Minibinder design against an Advenella acyl-CoA dehydrogenase

Target, an acyl-CoA dehydrogenase from Advenella (possibly one domain of it): MPYDDELLLDPVRRFLDEQCTLATLRAATQTAEAGCRAAPRRHAGLWSQICQLGWPRLLVAEKQDGIGMDMIDAVGLMELAGRALLPLPLGYWMSSLALLTRLAPQSPFTKAIEADMLAGSLVGYALNENGGPIFVPYCLDASPLITLHYADGIVQARRGAGMEGRPGVDPLIDSAWLPAGQWQTGEDFSCDLVGWETFDLRTRLLLAAELLGVASRALELATDYARQRRQFGHSIGHFQAIKHRLAQDWMNLDNARLLIAKAAEELAFGDASPEHADADHNKGKTAACNGAGQACHAQCSLLVMLAEHATQQAADIAVRNALQVHGAMGMTWECDVHFYLKRVHFLGAIMRRRYTAADRLQQIWQLSETQMAVD

Starting minibinder: SKKEILIKVFLNFFEDFDEESLVELYDNGDFESDDEAIDILFGDDDDDDDDEYKKKKIFLAFFKAIKSILDKA

Modelled complex:
Amino acid sequence: MPYDDELLLDPVRRFLDEQCTLATLRAATQTAEAGCRAAPRRHAGLWSQICQLGWPRLLVAEKQDGIGMDMIDAVGLMELAGRALLPLPLGYWMSSLALLTRLAPQSPFTKAIEADMLAGSLVGYALNENGGPIFVPYCLDASPLITLHYADGIVQARRGAGMEGRPGVDPLIDSAWLPAGQWQTGEDFSCDLVGWETFDLRTRLLLAAELLGVASRALELATDYARQRRQFGHSIGHFQAIKHRLAQDWMNLDNARLLIAKAAEELAFGDASPEHADADHNKGKTAACNGAGQACHAQCSLLVMLAEHATQQAADIAVRNALQVHGAMGMTWECDVHFYLKRVHFLGAIMRRRYTAADRLQQIWQLSETQMAVD
Amino acid sequence: SKKEILIKVFLNFFEDFDEESLVELYDNGDFESDDEAIDILFGDDDDDDDDEYKKKKIFLAFFKAIKSILDKA
Repeated sequence: MPYDDELLLDPVRRFLDEQCTLATLRAATQTAEAGCRAAPRRHAGLWSQICQLGWPRLLVAEKQDGIGMDMIDAVGLMELAGRALLPLPLGYWMSSLALLTRLAPQSPFTKAIEADMLAGSLVGYALNENGGPIFVPYCLDASPLITLHYADGIVQARRGAGMEGRPGVDPLIDSAWLPAGQWQTGEDFSCDLVGWETFDLRTRLLLAAELLGVASRALELATDYARQRRQFGHSIGHFQAIKHRLAQDWMNLDNARLLIAKAAEELAFGDASPEHADADHNKGKTAACNGAGQACHAQCSLLVMLAEHATQQAADIAVRNALQVHGAMGMTWECDVHFYLKRVHFLGAIMRRRYTAADRLQQIWQLSETQMAVD
Repeated sequence: SKKEILIKVFLNFFEDFDEESLVELYDNGDFESDDEAIDILFGDDDDDDDDEYKKKKIFLAFFKAIKSILDKA
């Protein structure tokens, strides 16, 4: 792990290993006859424990009763959450609470969400789409829905009625689609573009870290399975070809991890605000961040976009290879590996809705035409 | 062109690279190992410790990511 994991990540790992096992997640998922499953109580106890540990407040400042850590710590936690197949919107709430407590710590909107978190209650969120149906990735109980939308210097925060969902591609998570959002209450908060984009970049990088964790665990399972098959002398194919392919997958995931860590470091340095001149400049050669805040922000945006892309590519390949190593057994309910494939698809769908391939290409084009503050 | 876009983005956002090294890396796109690509970008330096080597790998990974995005366009 490229992070210091004794102070934060060892306790996180121990909690997840004890309280978020795949056996526990499987037990929470039930095959139901037509319409008899009530989805509202799945994972509620786990979420309550996570709220009591303060994880949704990881990025919230200490003066606002948060843990006051940075993106370096947050991506480490989310990688561990991904490895455990955490079926809860932890990364979204880390970034969202940090934004809301910075913009409007005393607003009734922010206070209501903080009260929900302190009570261990879950609040869902909706992904807005221009003119299309709205995706609700986590329908956890009949909890209210939140959306944050940015236009013209304003964050439009809206709250709507809860809804029930059903399992989609991922059997551990209930999701839903809305034809249109029906928002009951809301507030508008002033926010400059850099503040909004920082929230967006944090959210996207935390998703990438979660995705990396999922794919890494799947690859571990495949590696263990391949070793077991060699020991019995009954290979599905050439063991050396499998070994070579898995080694390439590990290297690609390790590269993605390095990019996530670098992007997280740059986001954490940018949050240190105006004291960059006193900072330790040997933390990864971030000279482009020595200029104005907009120049540092553009570099952060580039790094997050590259980390996202590299992770999506590496994860897609790794989980497909992990499934292939398991052969026909990989899709049986008793085998664990297919849950990781399904989670990769689920997280990938969220990521592509937040930032499309066209958005990525447009950003690269725009950045190629921009002179950064290095000169 | 895709090559020009990649090189310009990389030069705009990362210090201590020259255009010639980036062009060479792009044109030689099929490397046997990361060490060969690192030698093109940074020169052959046998004195790299683990931290210096890791930093060089990070920059190579960013170069590859930009190229991958452009190749899919």

The site is a helical surface of the target, where Leu258, Leu259, Leu302, Leu303, Leu306, Leu361, Ile364 and Leu367 lie among polar residues such as Asn255, Lys262, His309 and Gln313. The starting binder meets it mainly with helices 1 and 4. The binder has 73 residues, so every higher residue number below belongs to the target. All structures and binding effects here are computed, not measured.

1. The first design makes F13R and K57R. Phe13, in helix 1, rests on Leu302 and Leu367, while Lys57, in helix 4, only grazes Asn255. The binder with both edits is predicted to outbind the start and becomes the running best. Arg13 keeps both leucine contacts and adds a backbone hydrogen bond with Gln299. Arg57 forms a salt bridge with Asp254, hydrogen-bonds to Asn255 and lies against Leu258, and Lys72 now touches His309. Arginine probably suits this mixed surface because it pairs a long nonpolar stem with a tip that donates several hydrogen bonds, though the two edits cannot be separated.

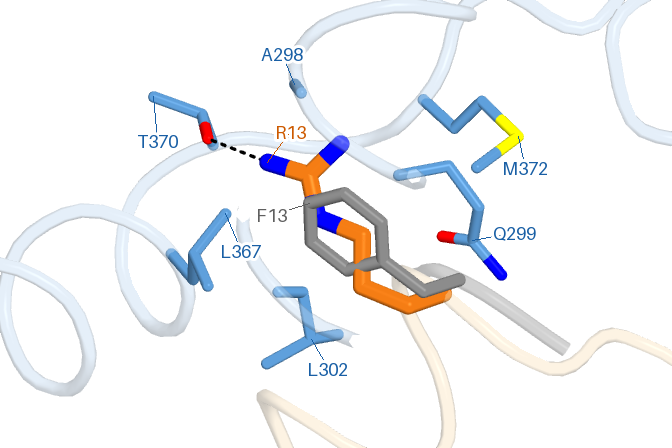
F13R near Gln299, Leu302 and Leu367, with the old side chain gray, the new one orange and target residues blue. Throughout, dashed lines are the polar contacts of just the one model drawn; a bond that most other predictions lack is treated as absent in the text.

2. A61E and L70Q change helix 4, where Ala61 sits on Leu259 and Leu70 on Ile364. Per the model, the pair severely impairs recognition of the target, and it is dropped. Glu61 keeps Leu259 and gains a hydrogen bond to Asn255, but Gln70 hardly reaches Leu361 or Ile364. Putting polar groups against nonpolar side chains may cost more than the new bond returns.

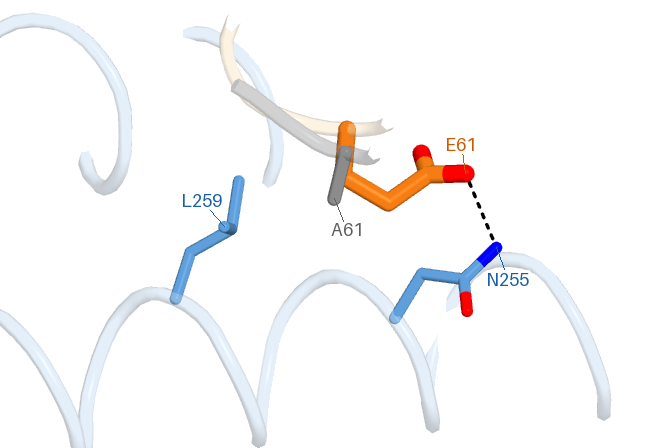
A61E with the target's Asn255 and Leu259.

3. Next come I5E and S68G. Ile5, in helix 1, leans on Trp365, and Ser68, in helix 4, hydrogen-bonds to His309 and Gln313. Compared with the running best, these edits produce looser predicted binding and are not kept. Glu5 contacts Ser368 instead of the tryptophan, and Gly68 only brushes His309. The lost serine hydroxyl, glycine's tendency to loosen a helix and the new charge at position 5 could each contribute.

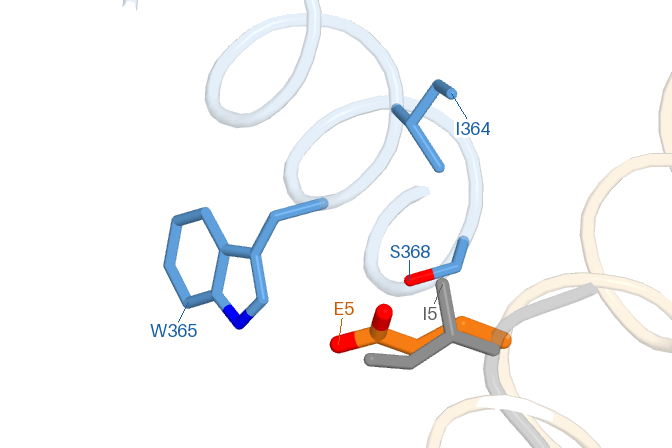
I5E with Ile364, Trp365 and Ser368.

4. This design combines F10L and F62E. Phe10, in helix 1, has no lasting target contact, whereas Phe62, in helix 4, touches Leu259, Lys262, Leu303 and Leu306. Introducing the pair greatly increases predicted affinity, and the design becomes the running best. Leu10 also stays off the target, and Glu62 retains only Leu303 and Leu306. Arg13 gives up Leu367 to lie along Gln299 and Leu303, hydrogen-bonding to the glutamine, while Phe14 leaves Leu303. Removing two bulky rings may let the helices settle differently. An acid may also suit the neighborhood of Lys262, although no salt bridge appears. Neither edit can be credited alone.

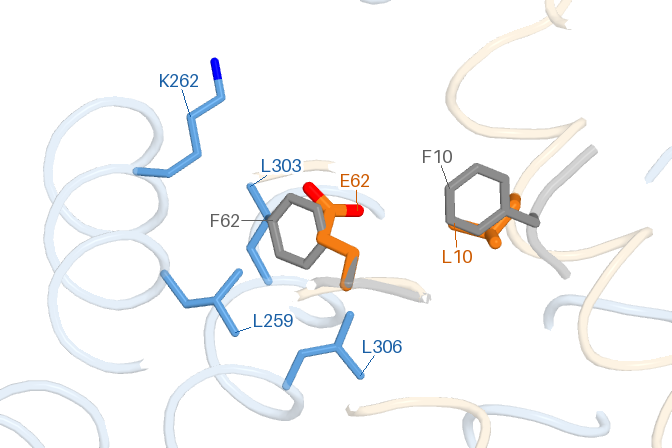
F62E and F10L, shown with Leu259, Lys262, Leu303 and Leu306.

5. I66M and K72E both lie in helix 4, where Ile66 contacts Leu306 and Lys72 contacts His309. In simulations of the complex, this variant is predicted to bind less favorably than the running best, which stays. Met66 reaches Ile364 as well as Leu306, and Glu72 trades His309 for a hydrogen bond to Gln313. Asp34, in helix 3, loses its bond to Asn255. Flexible methionine may fit less snugly than branched isoleucine, but the charge reversal could also matter.

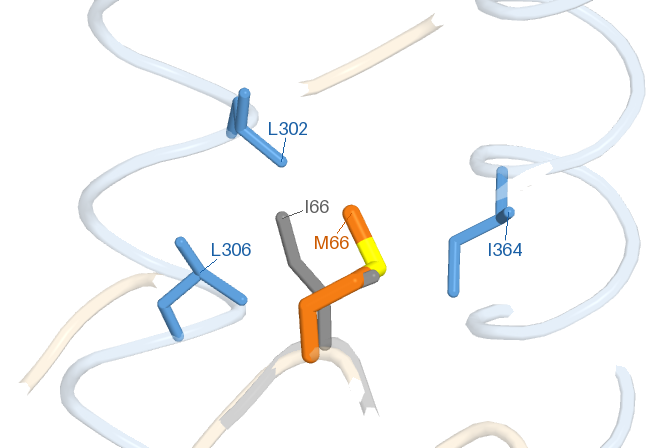
I66M with Leu302, Leu306 and Ile364.

6. D45N alters a loop residue with no stable target contact, and I58T a helix 4 residue lying on Leu258 and Lys262. The binder with these edits roughly matches the running best in predicted binding and is not carried forward. Asn45 remains off the target, and Thr58 keeps only Lys262. Glu62 picks up Leu259, Arg13 comes near the like charge of Lys262, and a few contacts lapse, including the Asp34 bond to Asn255. Position 58 apparently tolerates a smaller, more polar side chain.

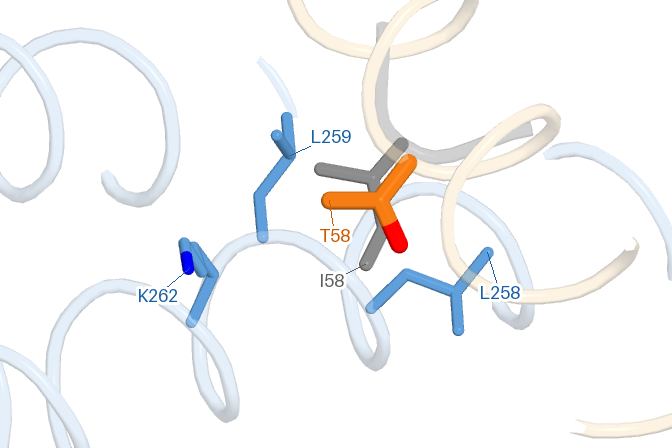
I58T with Leu258, Leu259 and Lys262.

7. G29P, in a loop that does not engage the target, is paired with I66M, again replacing the isoleucine on Leu306. Per the model, the edits probably impair recognition, so they are set aside. Pro29 makes no lasting contact, and Met66 touches Leu302 and Leu306, while Lys8 leaves Ser368 and Lys72 leaves His309. Both Met66 designs fare worse despite a wider reach, which suggests that isoleucine's shape fits better, though proline could also strain the loop.

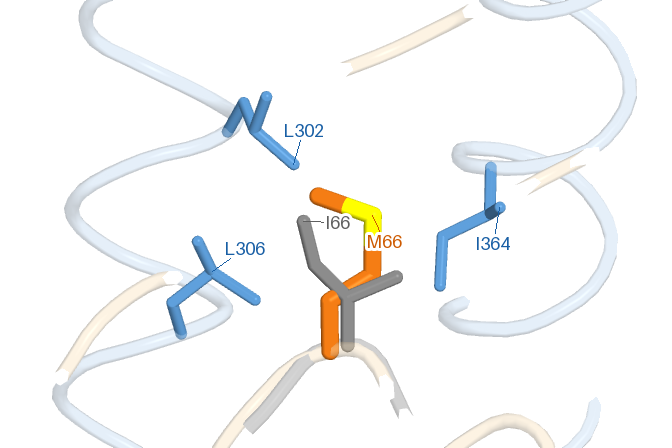
I66M with the target's Leu302, Leu306 and Ile364.

8. A65T and K72Q replace the helix 4 residues that touch Leu306 and His309, respectively. Together they produce about equivalent predicted binding, and the running best is retained. Thr65 adds His309 and Ala310 to the Leu306 contact. Gln72 hydrogen-bonds to Gln313, while Ser68 loses that bond and its packing against His309, and Leu70 slips off Ile364. The gains and losses may simply cancel.

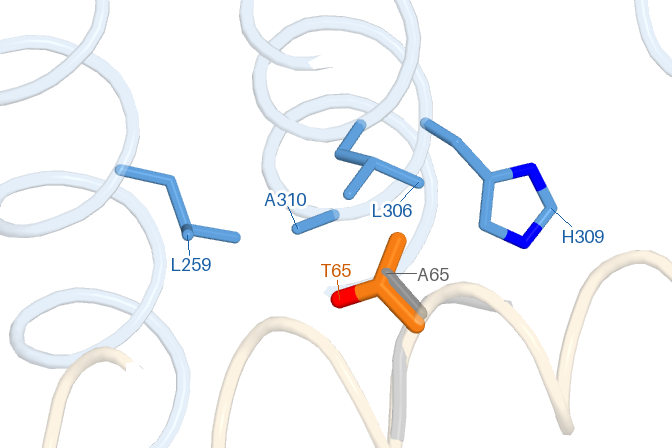
A65T with Leu306, His309 and Ala310.

9. I5A shortens a side chain that in the running best touches Ser368, and K72E again replaces the lysine on His309. Introducing them leaves predicted affinity essentially unchanged, and neither is adopted. Ala5 meets Trp365, and Glu72 bonds to Gln313. Both positions lie near the ends of the binder and seem permissive. This also makes Met66 the likelier cause of the decline in design 5.

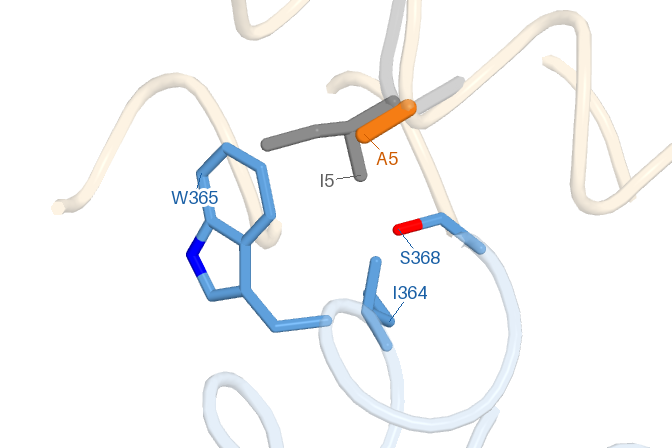
I5A with Ile364, Trp365 and Ser368.

10. This design makes R13H and I69V. Arg13 bonds to Gln299 and lies over Leu302 and Leu303, while Ile69, in helix 4, nestles among Met305, His309, Leu361 and Ile364. The variant is computed to bind less favorably than the running best and is discarded. His13 touches only Leu367. Val69 gives up Met305 and Leu361, gaining Arg360 and a backbone hydrogen bond with His309. Elsewhere, Glu62 loses Leu303 and Ser68 its bond to Gln313. Both replacements are shorter, and either may fall short of useful partners.

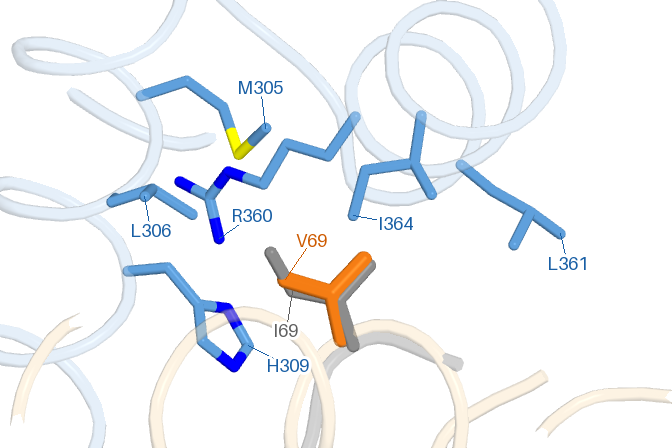
I69V with Met305, His309, Arg360, Leu361 and Ile364.

11. D16E changes a loop residue without a persistent target contact, and I69L rearranges the side chain in that same cluster around Met305 and Ile364. The resulting binder is predicted to underperform the running best, which stands. Glu16 stays off the target. Leu69 keeps all of isoleucine's partners and adds Arg360 and a backbone bond with His309, but Ser68 no longer packs against His309, nor Leu70 against Ile364. The contacts do not clearly explain the result; leucine's different branching may displace its neighbors.

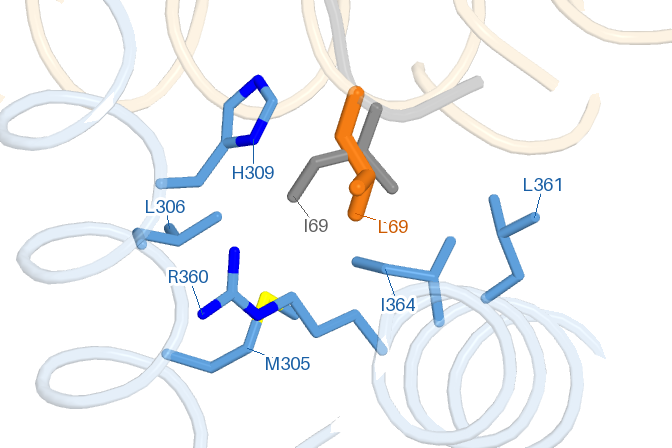
I69L with Met305, His309, Arg360, Leu361 and Ile364.

12. R13K replaces the arginine spanning Gln299, Leu302 and Leu303, and L70Y replaces the leucine on Ile364. Per the model, the pair sharply impairs recognition and is not kept. Lys13 preserves the Gln299 hydrogen bond but packs only against Leu302, and Tyr70 still touches Ile364. Ile5 and Lys8 come away from Ser368, and Ile58 from Lys262. These scattered losses hint that the larger ring, or the altered fit at position 13, shifts the whole binder.

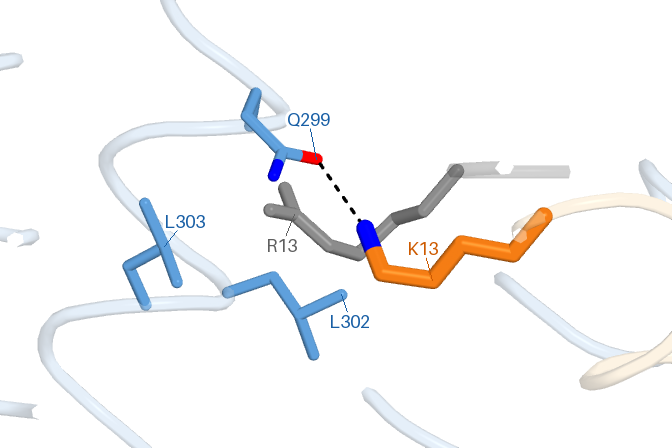
R13K with Gln299, Leu302 and Leu303.

13. D34S and R57N change two residues that hydrogen-bond to Asn255; Arg57 also pairs with Asp254 and rests on Leu258. Compared with the running best, they produce much looser predicted binding and are dropped. Ser34 merely grazes Met251, and Asn57 hardly touches Leu258. Lys54 and Leu70 also lose their contacts. The polar network around Asp254 and Asn255 is gone. Since the Asp34 bond lapses without evident cost in design 6, losing Arg57 is the likelier main cause.

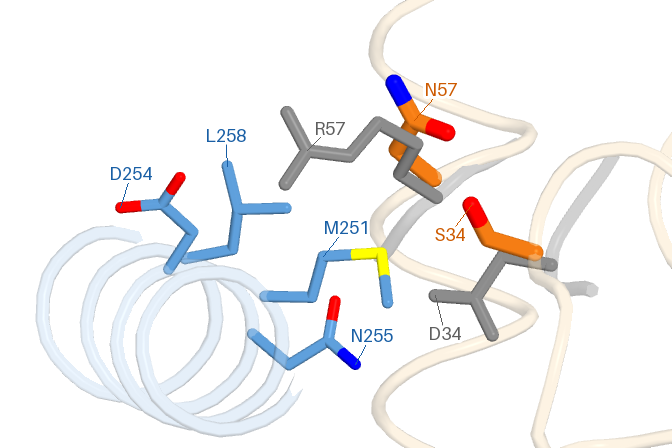
R57N and D34S with Met251, Asp254, Asn255 and Leu258.

14. D34W replaces the aspartate bonded to Asn255, and K72A the lysine against His309. Introducing them greatly decreases predicted affinity, so the running best holds. Trp34 presses against Asn255 without a hydrogen bond, and Ala72 loses touch with the target. A large ring may suit this polar spot poorly. Alanine also lacks the reach of the glutamine and glutamate tolerated at position 72, so either edit could be responsible.

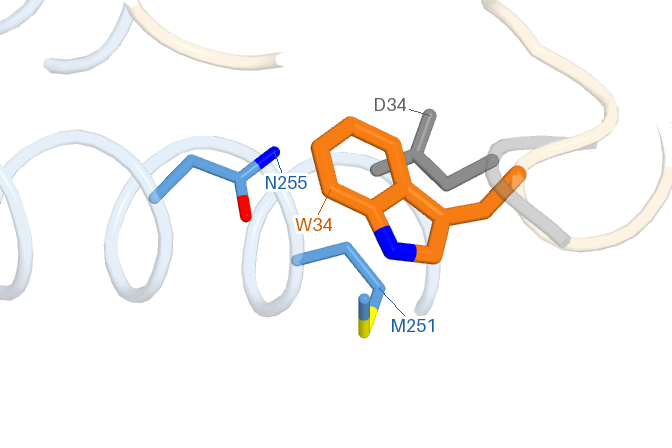
D34W with Met251 and Asn255.

15. R13L again replaces the arginine on Gln299, Leu302 and Leu303, while K55H changes a helix 4 residue with no regular target contact. In simulations, this variant is predicted to bind less favorably than the running best, so it is set aside. Leu13 contacts Leu302, Leu367 and Met372, His55 stays off the target, and Leu70 leaves Ile364. Nonpolar contact alone seems not to replace arginine's combination of hydrogen bonding and packing, though His55 could act indirectly.

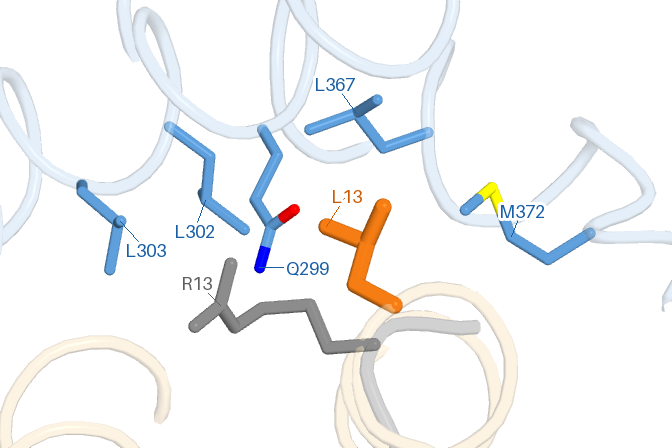
R13L with Gln299, Leu302, Leu303, Leu367 and Met372.

16. I5V trims the side chain on Ser368, and K54R changes the helix 4 lysine on Leu258. The binder with these edits is predicted to roughly match the running best and does not replace it. Val5 touches Trp365 and Ser368, and Arg54 keeps Leu258. Unlike Arg57, this arginine finds no polar partner, which may be why it adds nothing evident.

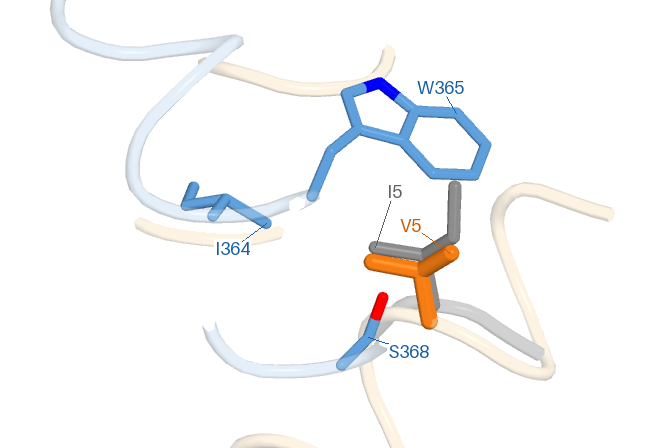
I5V with Ile364, Trp365 and Ser368.

The best design overall is design 4, which carries F10L, F13R, K57R and F62E. It is predicted to bind far better than the start, and its interface is modelled with confidence.

Final sequence: SKKEILIKVLLNRFEDFDEESLVELYDNGDFESDDEAIDILFGDDDDDDDDEYKKKRIFLAEFKAIKSILDKA

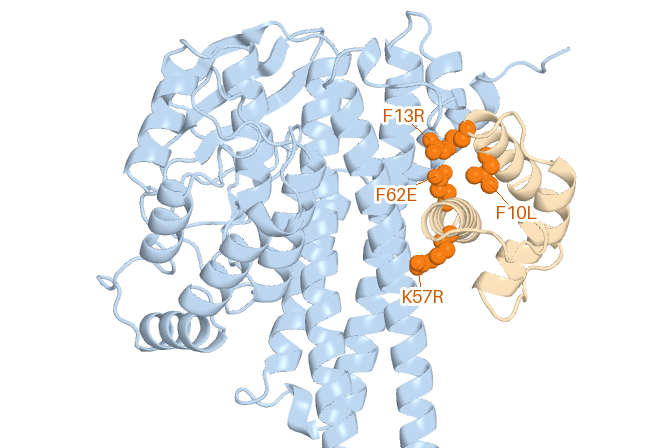
The final complex, with the target pale blue, the binder pale orange and side chains that differ from the start as orange spheres.

For this target, the predictions favor a binder that covers the nonpolar surface with compact side chains and reaches the neighboring polar residues with arginines. Every design changes two positions, so individual preferences are inferences. Arg57 engages Asp254, Asn255 and Leu258, with Asp34 also bonding to Asn255. Arg13 spans Gln299, Leu302 and Leu303, and designs with histidine, lysine or leucine there all fare worse.

Along helix 4, the predictions favor alanine at 61 against Leu259, isoleucine at 66 against Leu306, isoleucine at 69 among Met305, His309, Leu361 and Ile364, and leucine at 70 against Ile364. Ser68 supplies a hydroxyl for His309 and Gln313. Glu62 together with Leu10 is favored over the two phenylalanines. There is room for alanine or valine at 5, arginine at 54, threonine at 58 or 65, and glutamine or glutamate at 72.

The predictions argue against methionine at 66, valine or leucine at 69, glutamine or tyrosine at 70, and shortening Arg57. Glutamate at 61, glycine at 68, alanine at 72, and serine or tryptophan at 34 also appear only in designs with weaker predicted binding. An added contact or hydrogen bond does not by itself improve the prediction.